Design review of a minibinder against a PaaI family thioesterase

The target is a PaaI family thioesterase from Alkalicoccobacillus, or possibly one domain of it.

Target sequence: MAEKAERTFWGYVGCEVVDVSNQSVEVKLKVEPHHLNLAGILHGGVHATLLDSAMGLHAMIMYPEAKIVTTNLNIHYVAPVEEDVIVRTQIVHQTQTVITTEGKLMNSKNELCALATASFRKA

Starting binder sequence: SKSFFERLVEIFEKKKDELLKFQLEKAEKVKNAKEVRKLIKAALKGDGEAMEKFVAYLLESKLY

The predicted pose of the binder on its target:
């Protein structure tokens, strides 16, 4: 399993889980040159990967008995970042079948760089 | 250094009473979750192989 997980997109990008609880998930990325766009700032797709991964893991924890699917992902890019980042998540609303989450991507100074929401449902 | 999977298993082992008791309560309310409930109960009792199997199951649950 460890080798398989590293061969997926999580491992390819270099996402690192920092902490997990029922109330939050924390994922970090050590930013390398291949994560940057041509302007030298973090690629918008890397933001999406980190946010989707962290919020998705939180949803998986809240529905451990079921397969889930992402139904919506929205990202507001607030400020440029080119250094290491951390994502923290929280639950916005949950029913028996649908969960809506929020994710905040922060720089090393704990300043907001992106804000996201996502919804997931039982498949 | 540790892989994503190994790091996640480590967090679940460290916080098993908090995380797995919540997971078990969720799984107890679902009639078709007998195998998952067995893994959680075994992991709570210190079965490291059961913990790895549960975390692997969890990571495979998001389809897209």
């Amino acid at each position: 399993m460890a080798e398989k997980a590293e061969r997926t997109f999580w491992g390819y990008v270099g996402c690192e889980v920092v902490d997990v609880s029922n109330q939050s998930v924390e994922v970090k990325l050590k930013v390398e040159p291949h994560h940057l766009n041509l302007a030298g700032i973090l690629h918008g797709g890397v933001h999406a990967t980190l946010l989707d991964s962290a919020m998705g893991l939180h949803a998986m924890i809240m529905y451990p008995e079921a397969k889930i699917v992402t139904t919506n992902l929205n990202i507001h890019y607030v400020a440029p970042v080119e250094e290491d980042v951390i994502v923290r998540t929280q639950i916005v609303h949950q029913t028996q079948t649908v969960i809506t989450t929020e994710g905040k991507l922060m720089n090393s100074k704990n300043e907001l760089c992106a804000l996201a929401t996502a919804s997931f449902r039982k498949a | 250094s540790k892989s994503f999977f190994e790091r996640l298993v480590e967090i679940f082992e460290k916080k098993k009473d908090e995380l797995l008791k919540f997971q078990l309560e969720k799984a107890e309310k679902v009639k078709n979750a007998k195998e998952v409930r067995k893994l959680i109960k075994a992991a709570l009792k210190g079965d490291g192989e059961a913990m790895e199997k549960f975390v692997a199951y969890l990571l495979e649950s998001k389809l897209y």

All structures and changes in binding described here come from computational prediction, and none has been measured in the lab.

Round 1 puts tyrosine in place of Leu58, a residue in the binder's third helix that rests against target Pro64. The variant is a poorer predicted binder than the starting design, which remains the reference, meaning the best design so far. The tyrosine reaches target Leu57, Met60 and Ile61, but the binder's first helix loses contacts with target Ala2, Val17 and Val20. Fitting the larger ring may shift the whole binder.

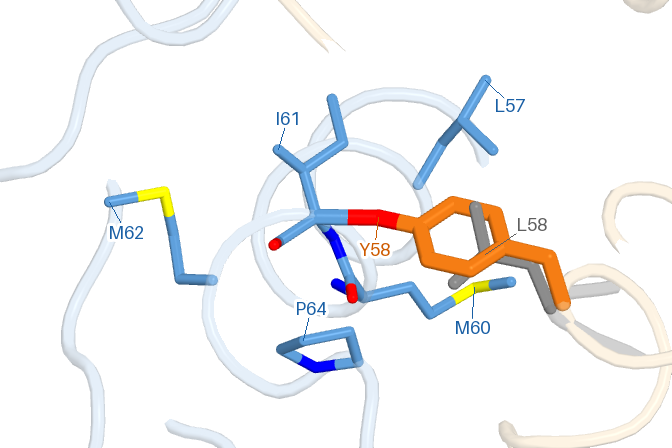
Tyrosine in place of binder Leu58 near target Leu57, Met60, Ile61 and Pro64, with the old side chain gray, the new one orange and target residues blue. Only one of the repeated predictions is pictured each time, with dashes for its possible hydrogen bonds; some don't hold up in repeat predictions, and the text doesn't count them.

Round 2 combines proline in place of Lys15 with aspartate in place of Leu58. Lys15, in the first helix, forms a salt bridge with target Asp19 and a hydrogen bond to the backbone of target Val20, while Leu58 touches target Pro64. Predicted affinity falls sharply, and the binder can no longer be placed with confidence. Proline could distort the helix as it removes the salt bridge, and aspartate brings charge to a nonpolar patch. Either might be responsible.

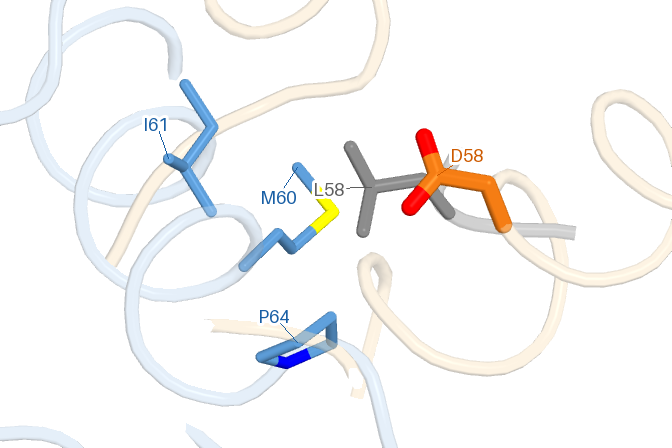
Aspartate in place of binder Leu58, overlaid on the reference pose beside target Met60, Ile61 and Pro64.

Round 3 tries leucine in place of Gln23 and histidine in place of Lys62. From the first helix, Gln23 hydrogen-bonds to the backbone of target Ile61 and touches Pro64. Lys62, in the binder's tail, pairs with target Asp52 while lying against Gly56, Met60, Ile68 and Phe120. The modelled interface deteriorates. Leucine keeps the packing without the hydrogen bond, and histidine bonds to target Thr70 but gives up Asp52, Gly56 and Phe120. The lost polar links probably outweigh the new one.

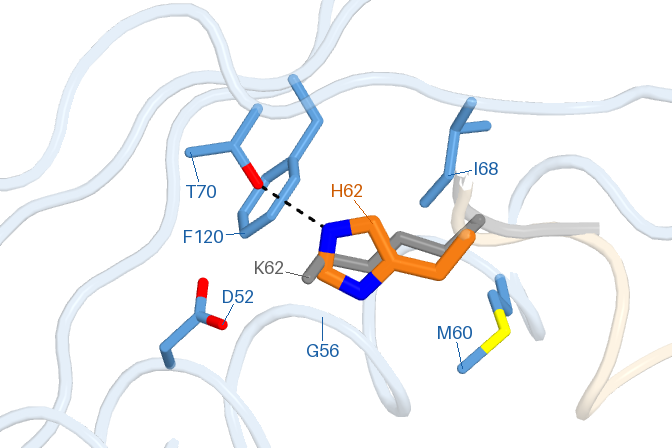
Histidine in place of binder Lys62, among target Asp52, Met60, Ile68, Thr70 and Phe120.

Round 4 alters the third helix, with isoleucine in place of Phe54 and histidine in place of Ser61. Phe54 sits on target Pro64, and Ser61 touches target Lys67 and shares a backbone hydrogen bond with target Ile68. This design is expected to be a weaker binder. Histidine preserves those contacts and adds target Ala66, whereas isoleucine makes no consistent contact. Losing the ring against the proline is a plausible cost, though the histidine may contribute.

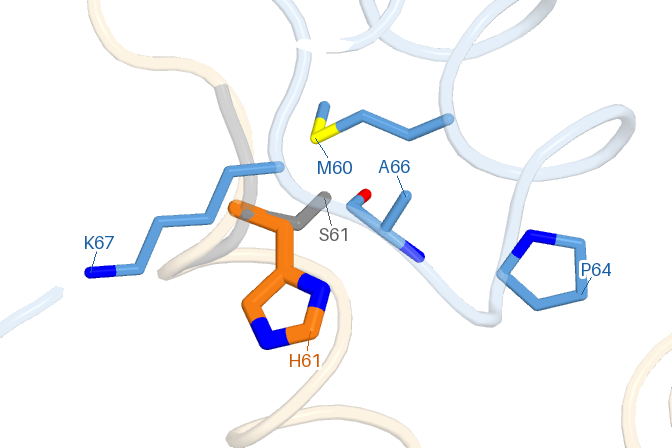
Histidine in place of binder Ser61, with target Met60, Pro64, Ala66 and Lys67.

Round 5 introduces arginine in place of both Leu8 and Lys15 in the first helix. Leu8 nestles against target Val17 and Leu57, and Lys15 holds target Asp19 and Val20. The result is a far poorer predicted binder, with no reliable placement on the target. Arginine preserves the charge at position 15, so suspicion falls more on the new charge at nonpolar position 8, though this pair cannot separate the two.

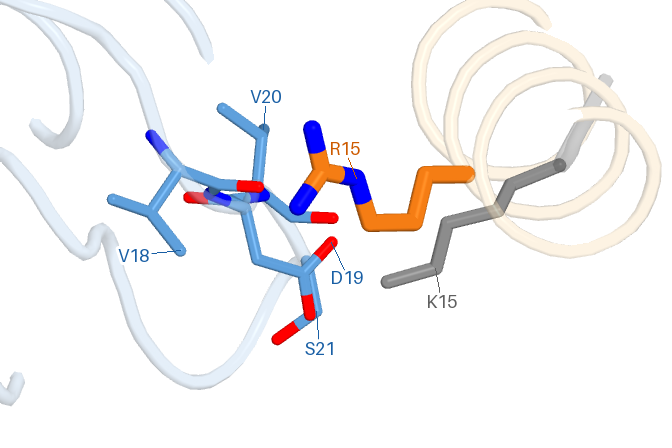
Arginine in place of binder Lys15, superimposed on the reference pose near target Asp19 and Val20.

Round 6 makes a single mutation, lysine in place of Leu8, the binder residue covering target Val17 and Leu57. Predicted affinity falls steeply, and the binding arrangement is again uncertain. This change is damaging by itself, probably because burying a charged group against hydrocarbon strips away its water without offering a partner.

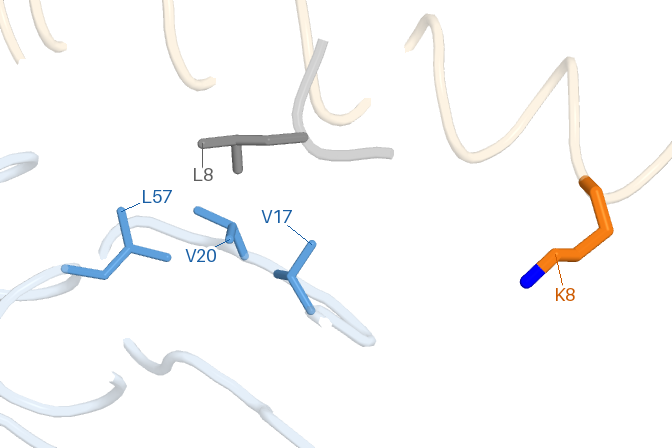
Lysine in place of binder Leu8, laid over the reference pose beside target Val17, Val20 and Leu57.

Round 7 pairs isoleucine in place of Gln23, which bonds to the backbone of target Ile61, with phenylalanine in place of Ser61, which meets target Lys67 and Ile68. The variant is expected to bind more weakly. The ring spreads over target Met60 and Pro64 through Lys67, but binder Leu58 leaves Pro64, and isoleucine cannot supply the glutamine's hydrogen bond. The added packing may simply displace better interactions.

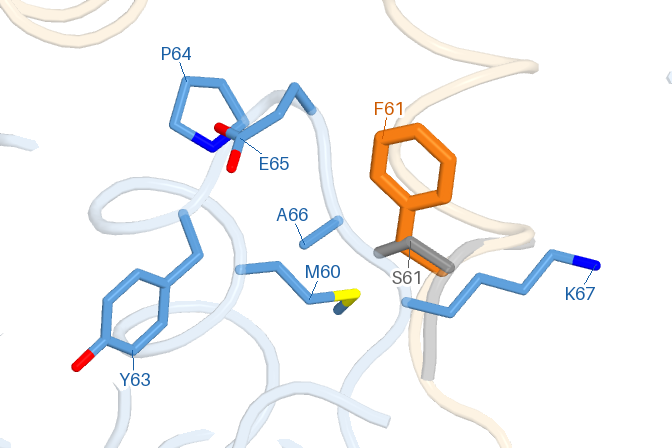
Phenylalanine in place of binder Ser61, with target Met60 and the stretch from Tyr63 to Lys67.

Round 8 has tryptophan in place of Ser61 and valine in place of Tyr64. The serine adjoins target Lys67 and Ile68, and the terminal tyrosine lies on target Val69, bonding to Thr70 through its backbone. Predicted affinity falls. Tryptophan adds target Ala66, while valine keeps a bond to Thr70 but loses Val69. Binder Leu8 also slips off target Val17, suggesting that changes at this end can disturb the first helix.

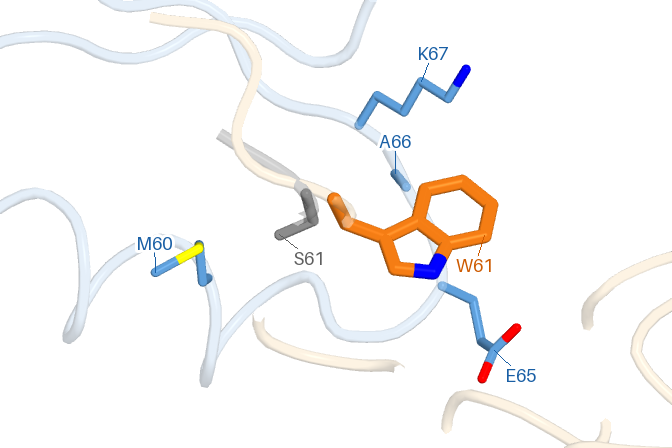
Tryptophan in place of binder Ser61, near target Met60, Glu65, Ala66 and Lys67.

Round 9 uses leucine in place of Phe5 and glutamine in place of Leu8. In the first helix, Phe5 covers target Met1 and Ala2, and Leu8 covers target Val17 and Leu57. The design is a poorer predicted binder. Leucine retains the phenylalanine's partners, and glutamine bonds to the backbone of target Val17 but lets go of Leu57. A neutral polar group at position 8 seems less disruptive than a charge, yet still a poor substitute for hydrophobic packing.

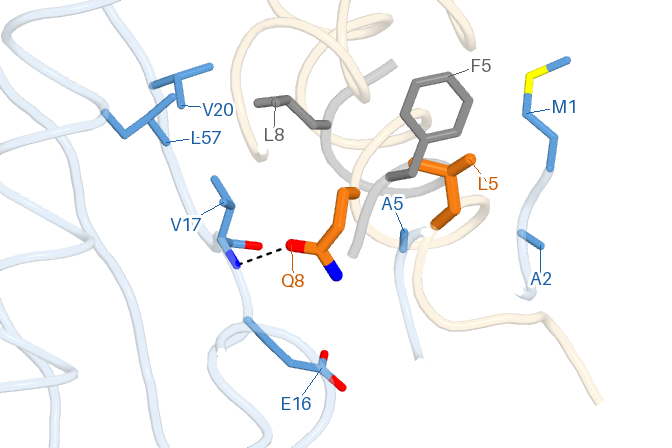
Leucine in place of binder Phe5 and glutamine in place of Leu8, with target Met1, Ala2, Val17 and Leu57.

Round 10 brings aspartate in place of Phe22 and leucine in place of Glu60. Phe22, in the first helix, leans on target Asn22 and Met62. Glu60, in the third, touches target Met1 and forms a salt bridge with target Lys4. The modelled interface deteriorates. Aspartate only grazes Asn22, and leucine stays on Met1 without the salt bridge, so both lost packing and lost charge pairing are likely costs.

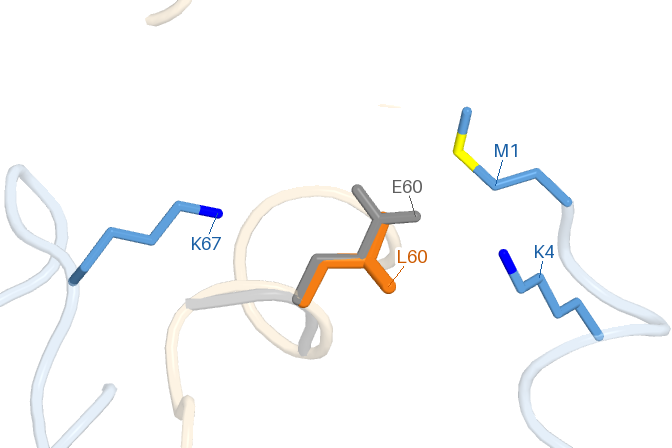
Leucine in place of binder Glu60, beside target Met1, Lys4 and Lys67.

Round 11 tests glutamine in place of Lys15 and serine in place of Leu19. These first-helix neighbours together engage the target strand from Asp19 to Ser21. The variant is expected to be a much weaker binder, and its position is too uncertain to assign contacts. Removing a salt bridge and the adjacent nonpolar packing at once may release the helix from that strand.

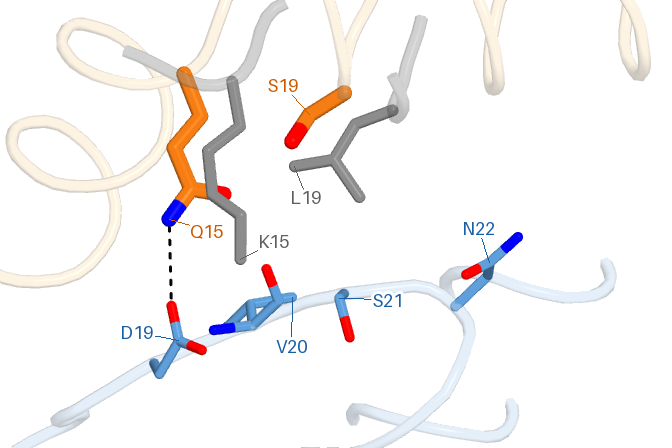
Glutamine in place of binder Lys15 and serine in place of Leu19, with target Asp19 through Asn22.

Round 12 puts serine in place of Val30, which touches target Glu65 from the loop after the binder's first helix. Predicted affinity rises, and this design becomes the reference. Serine keeps the contact, binder Ala33 joins it at Glu65, and binder Lys26 gains a hydrogen bond to the backbone of target Met62. A small polar residue may suit the charged neighbour better and let the loop settle closer.

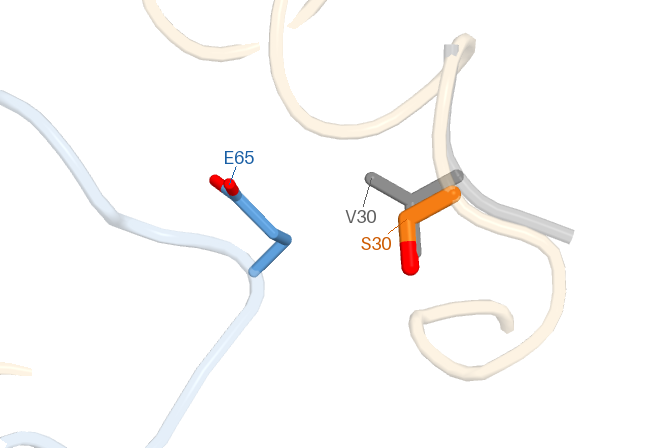
Serine in place of binder Val30, next to target Glu65.

Round 13 tries lysine in place of Ser61, the third-helix residue beside target Lys67 and Ile68. Against the new reference, this is a poorer predicted binder. Lysine bonds to the backbones of target Met60, Tyr63 and Ala66, but binder Lys26 loses its new hydrogen bond and binder Phe54 leaves target Pro64. With no second mutation involved, this is the clearest suggestion that a long side chain here competes with surrounding contacts.

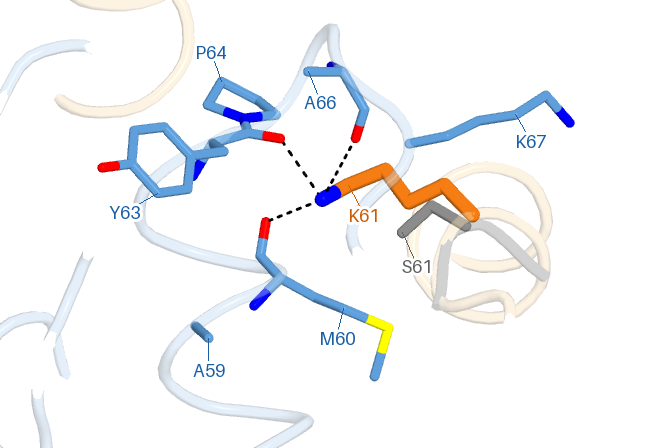
Lysine in place of binder Ser61, among target Met60, Tyr63, Pro64 and Ala66.

Round 14 combines leucine in place of Ala33, a loop residue touching target Glu65, with isoleucine in place of Leu59, which only brushes target Leu57 and Met60 from the third helix. The modelled interface deteriorates greatly. Leucine stays on Glu65 and isoleucine meets target Met1, while binder Glu6, Leu8 and Ser30 lose target Ala2, Val17 and Glu65, respectively. These modest shifts do not explain so large a drop.

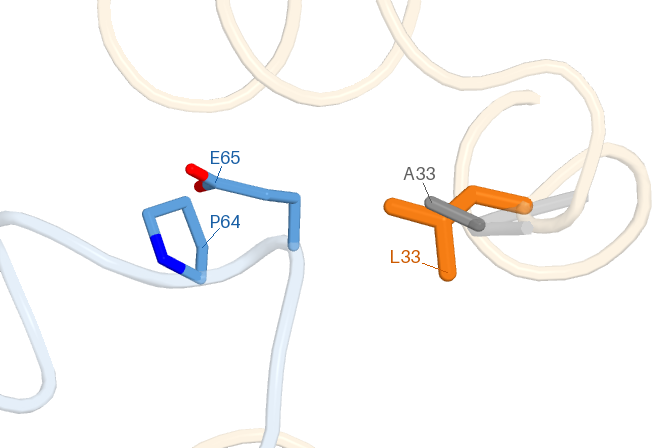
Leucine in place of binder Ala33, with target Pro64 and Glu65.

Round 15 has glutamine in place of Lys26 and lysine in place of Arg37. Lys26, late in the first helix, touches target Pro64 and bonds to the backbone of target Met62. Arg37, in the second helix, has no lasting target contact. The design is a better predicted binder, and both mutations join Ser30 in the reference. Glutamine keeps only Pro64, binder Ser30 leaves target Glu65, and binder Tyr57 loses a bond to the Pro64 backbone. However, binder Leu58 gains target Met60 and Ile61. That nonpolar packing may explain the gain, which cannot be assigned to either mutation alone.

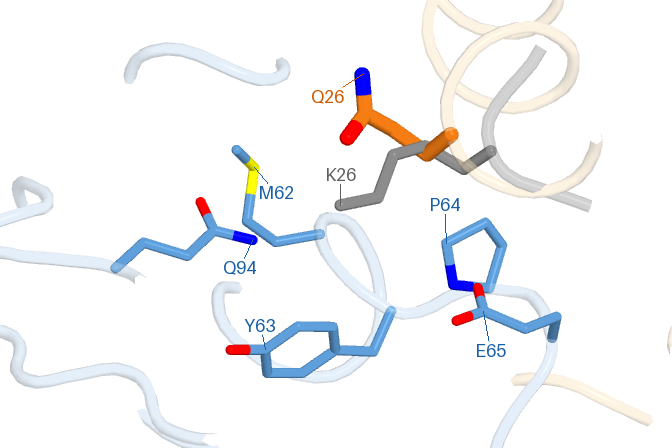
Glutamine in place of binder Lys26, near target Met62 through Glu65 and Gln94.

Round 16 introduces asparagine in place of Ala27 and isoleucine in place of Tyr57. Ala27, in the first helix, skims target Pro64 and Glu65, and Tyr57, in the third, bonds to the Glu65 backbone. Predicted affinity falls a long way. Asparagine reaches Glu65, but isoleucine finds no stable partner, and binder Phe12, Phe54 and Ser61 all lose packing against the target. The tyrosine may help seat the third helix, or the asparagine may crowd the target loop.

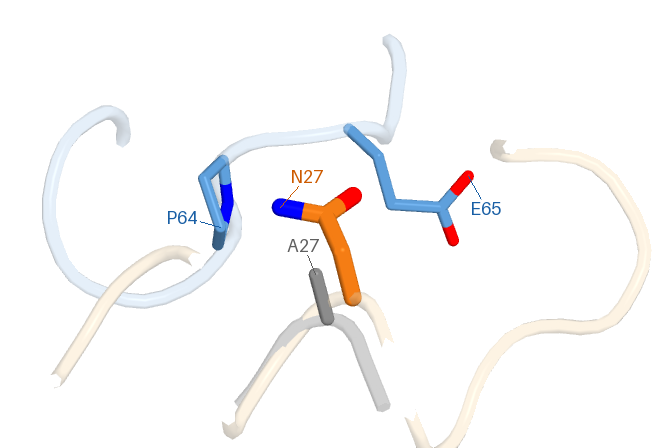
Asparagine in place of binder Ala27, beside target Pro64 and Glu65.

Round 17 uses glutamine in place of Phe4 and glycine in place of Ser61. Phe4 starts the first helix against target Trp10 and Val17, and Ser61 meets target Lys67 and Ile68. Predicted affinity is essentially unchanged, so the reference stands. Glutamine touches target Glu16 and bonds to the Val17 backbone, while glycine keeps the backbone bond to Ile68. New polar contact may offset lost packing, and position 61 seems to need little side chain, although opposing effects could be cancelling.

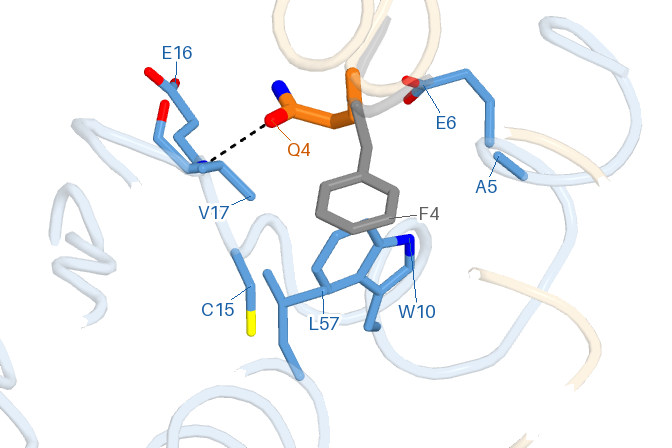
Glutamine in place of binder Phe4, with target Glu6, Trp10, Glu16 and Val17.

Round 18 pairs methionine in place of Phe4, which lies on target Trp10 and Val17, with asparagine in place of Tyr64, which meets target Val69 and Thr70. The modelled interface improves, and both mutations enter the reference. Methionine keeps Trp10 and exchanges Val17 for target Leu57. Asparagine rests against Val69 and Thr70 and bonds to the latter's backbone, and binder Ser30 regains target Glu65. A flexible nonpolar chain may fit better beside Trp10, or a compact polar residue may suit the terminus, but their shares are unresolved.

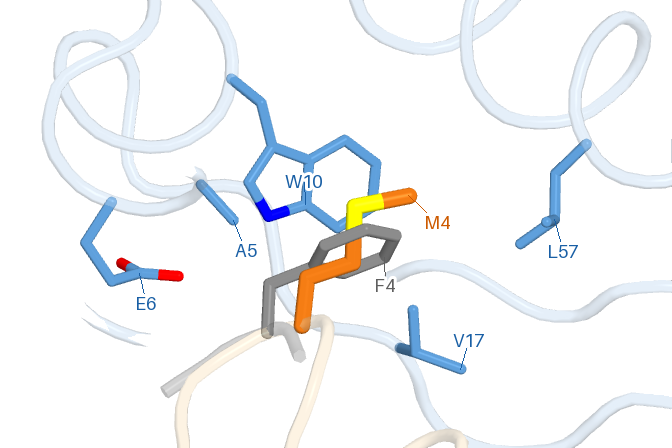
Methionine in place of binder Phe4, among target Glu6, Trp10, Val17 and Leu57.

The round 18 design is the best overall and is expected to be a much stronger binder than the start. It carries methionine in place of Phe4, glutamine in place of Lys26, serine in place of Val30, lysine in place of Arg37 and asparagine in place of Tyr64.

Final binder sequence: SKSMFERLVEIFEKKKDELLKFQLEQAEKSKNAKEVKKLIKAALKGDGEAMEKFVAYLLESKLN

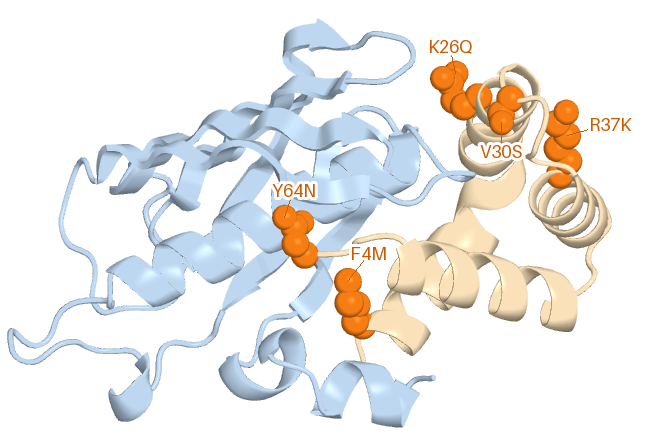
The whole final complex, with the target pale blue, the binder pale orange and side chains that differ from the start as orange spheres.

The predictions favor a first helix that presents nonpolar side chains to target Trp10, Val17, Val20 and Leu57. Leucine at binder position 8 has the clearest support, while position 4 is more tolerant and holds methionine in the best design. Binder Lys15, Glu60 and Lys62 form salt bridges with target Asp19, Lys4 and Asp52, respectively, and binder Gln23 bonds to the target backbone. These appear worth keeping, along with the packing of binder Leu19 and Phe22, although each is changed only alongside another mutation.

Around target Met60, Ile61 and Pro64, the predictions favor leucine at binder position 58, with aromatic residues retained at 54 and 57. Near target Glu65 they favor serine at 30 and, less certainly, alanine at 27 and 33. Binder Gln26 and Lys37 are supported only as a pair, as are Met4 and Asn64. The binder's end should keep its hydrogen bonds to the target backbone at Ile68 and Thr70, with a small residue at position 61. The changes to avoid are charge at position 8, tyrosine at 58 and large side chains at 61, since in these models extra local contacts often come at the expense of the fit elsewhere.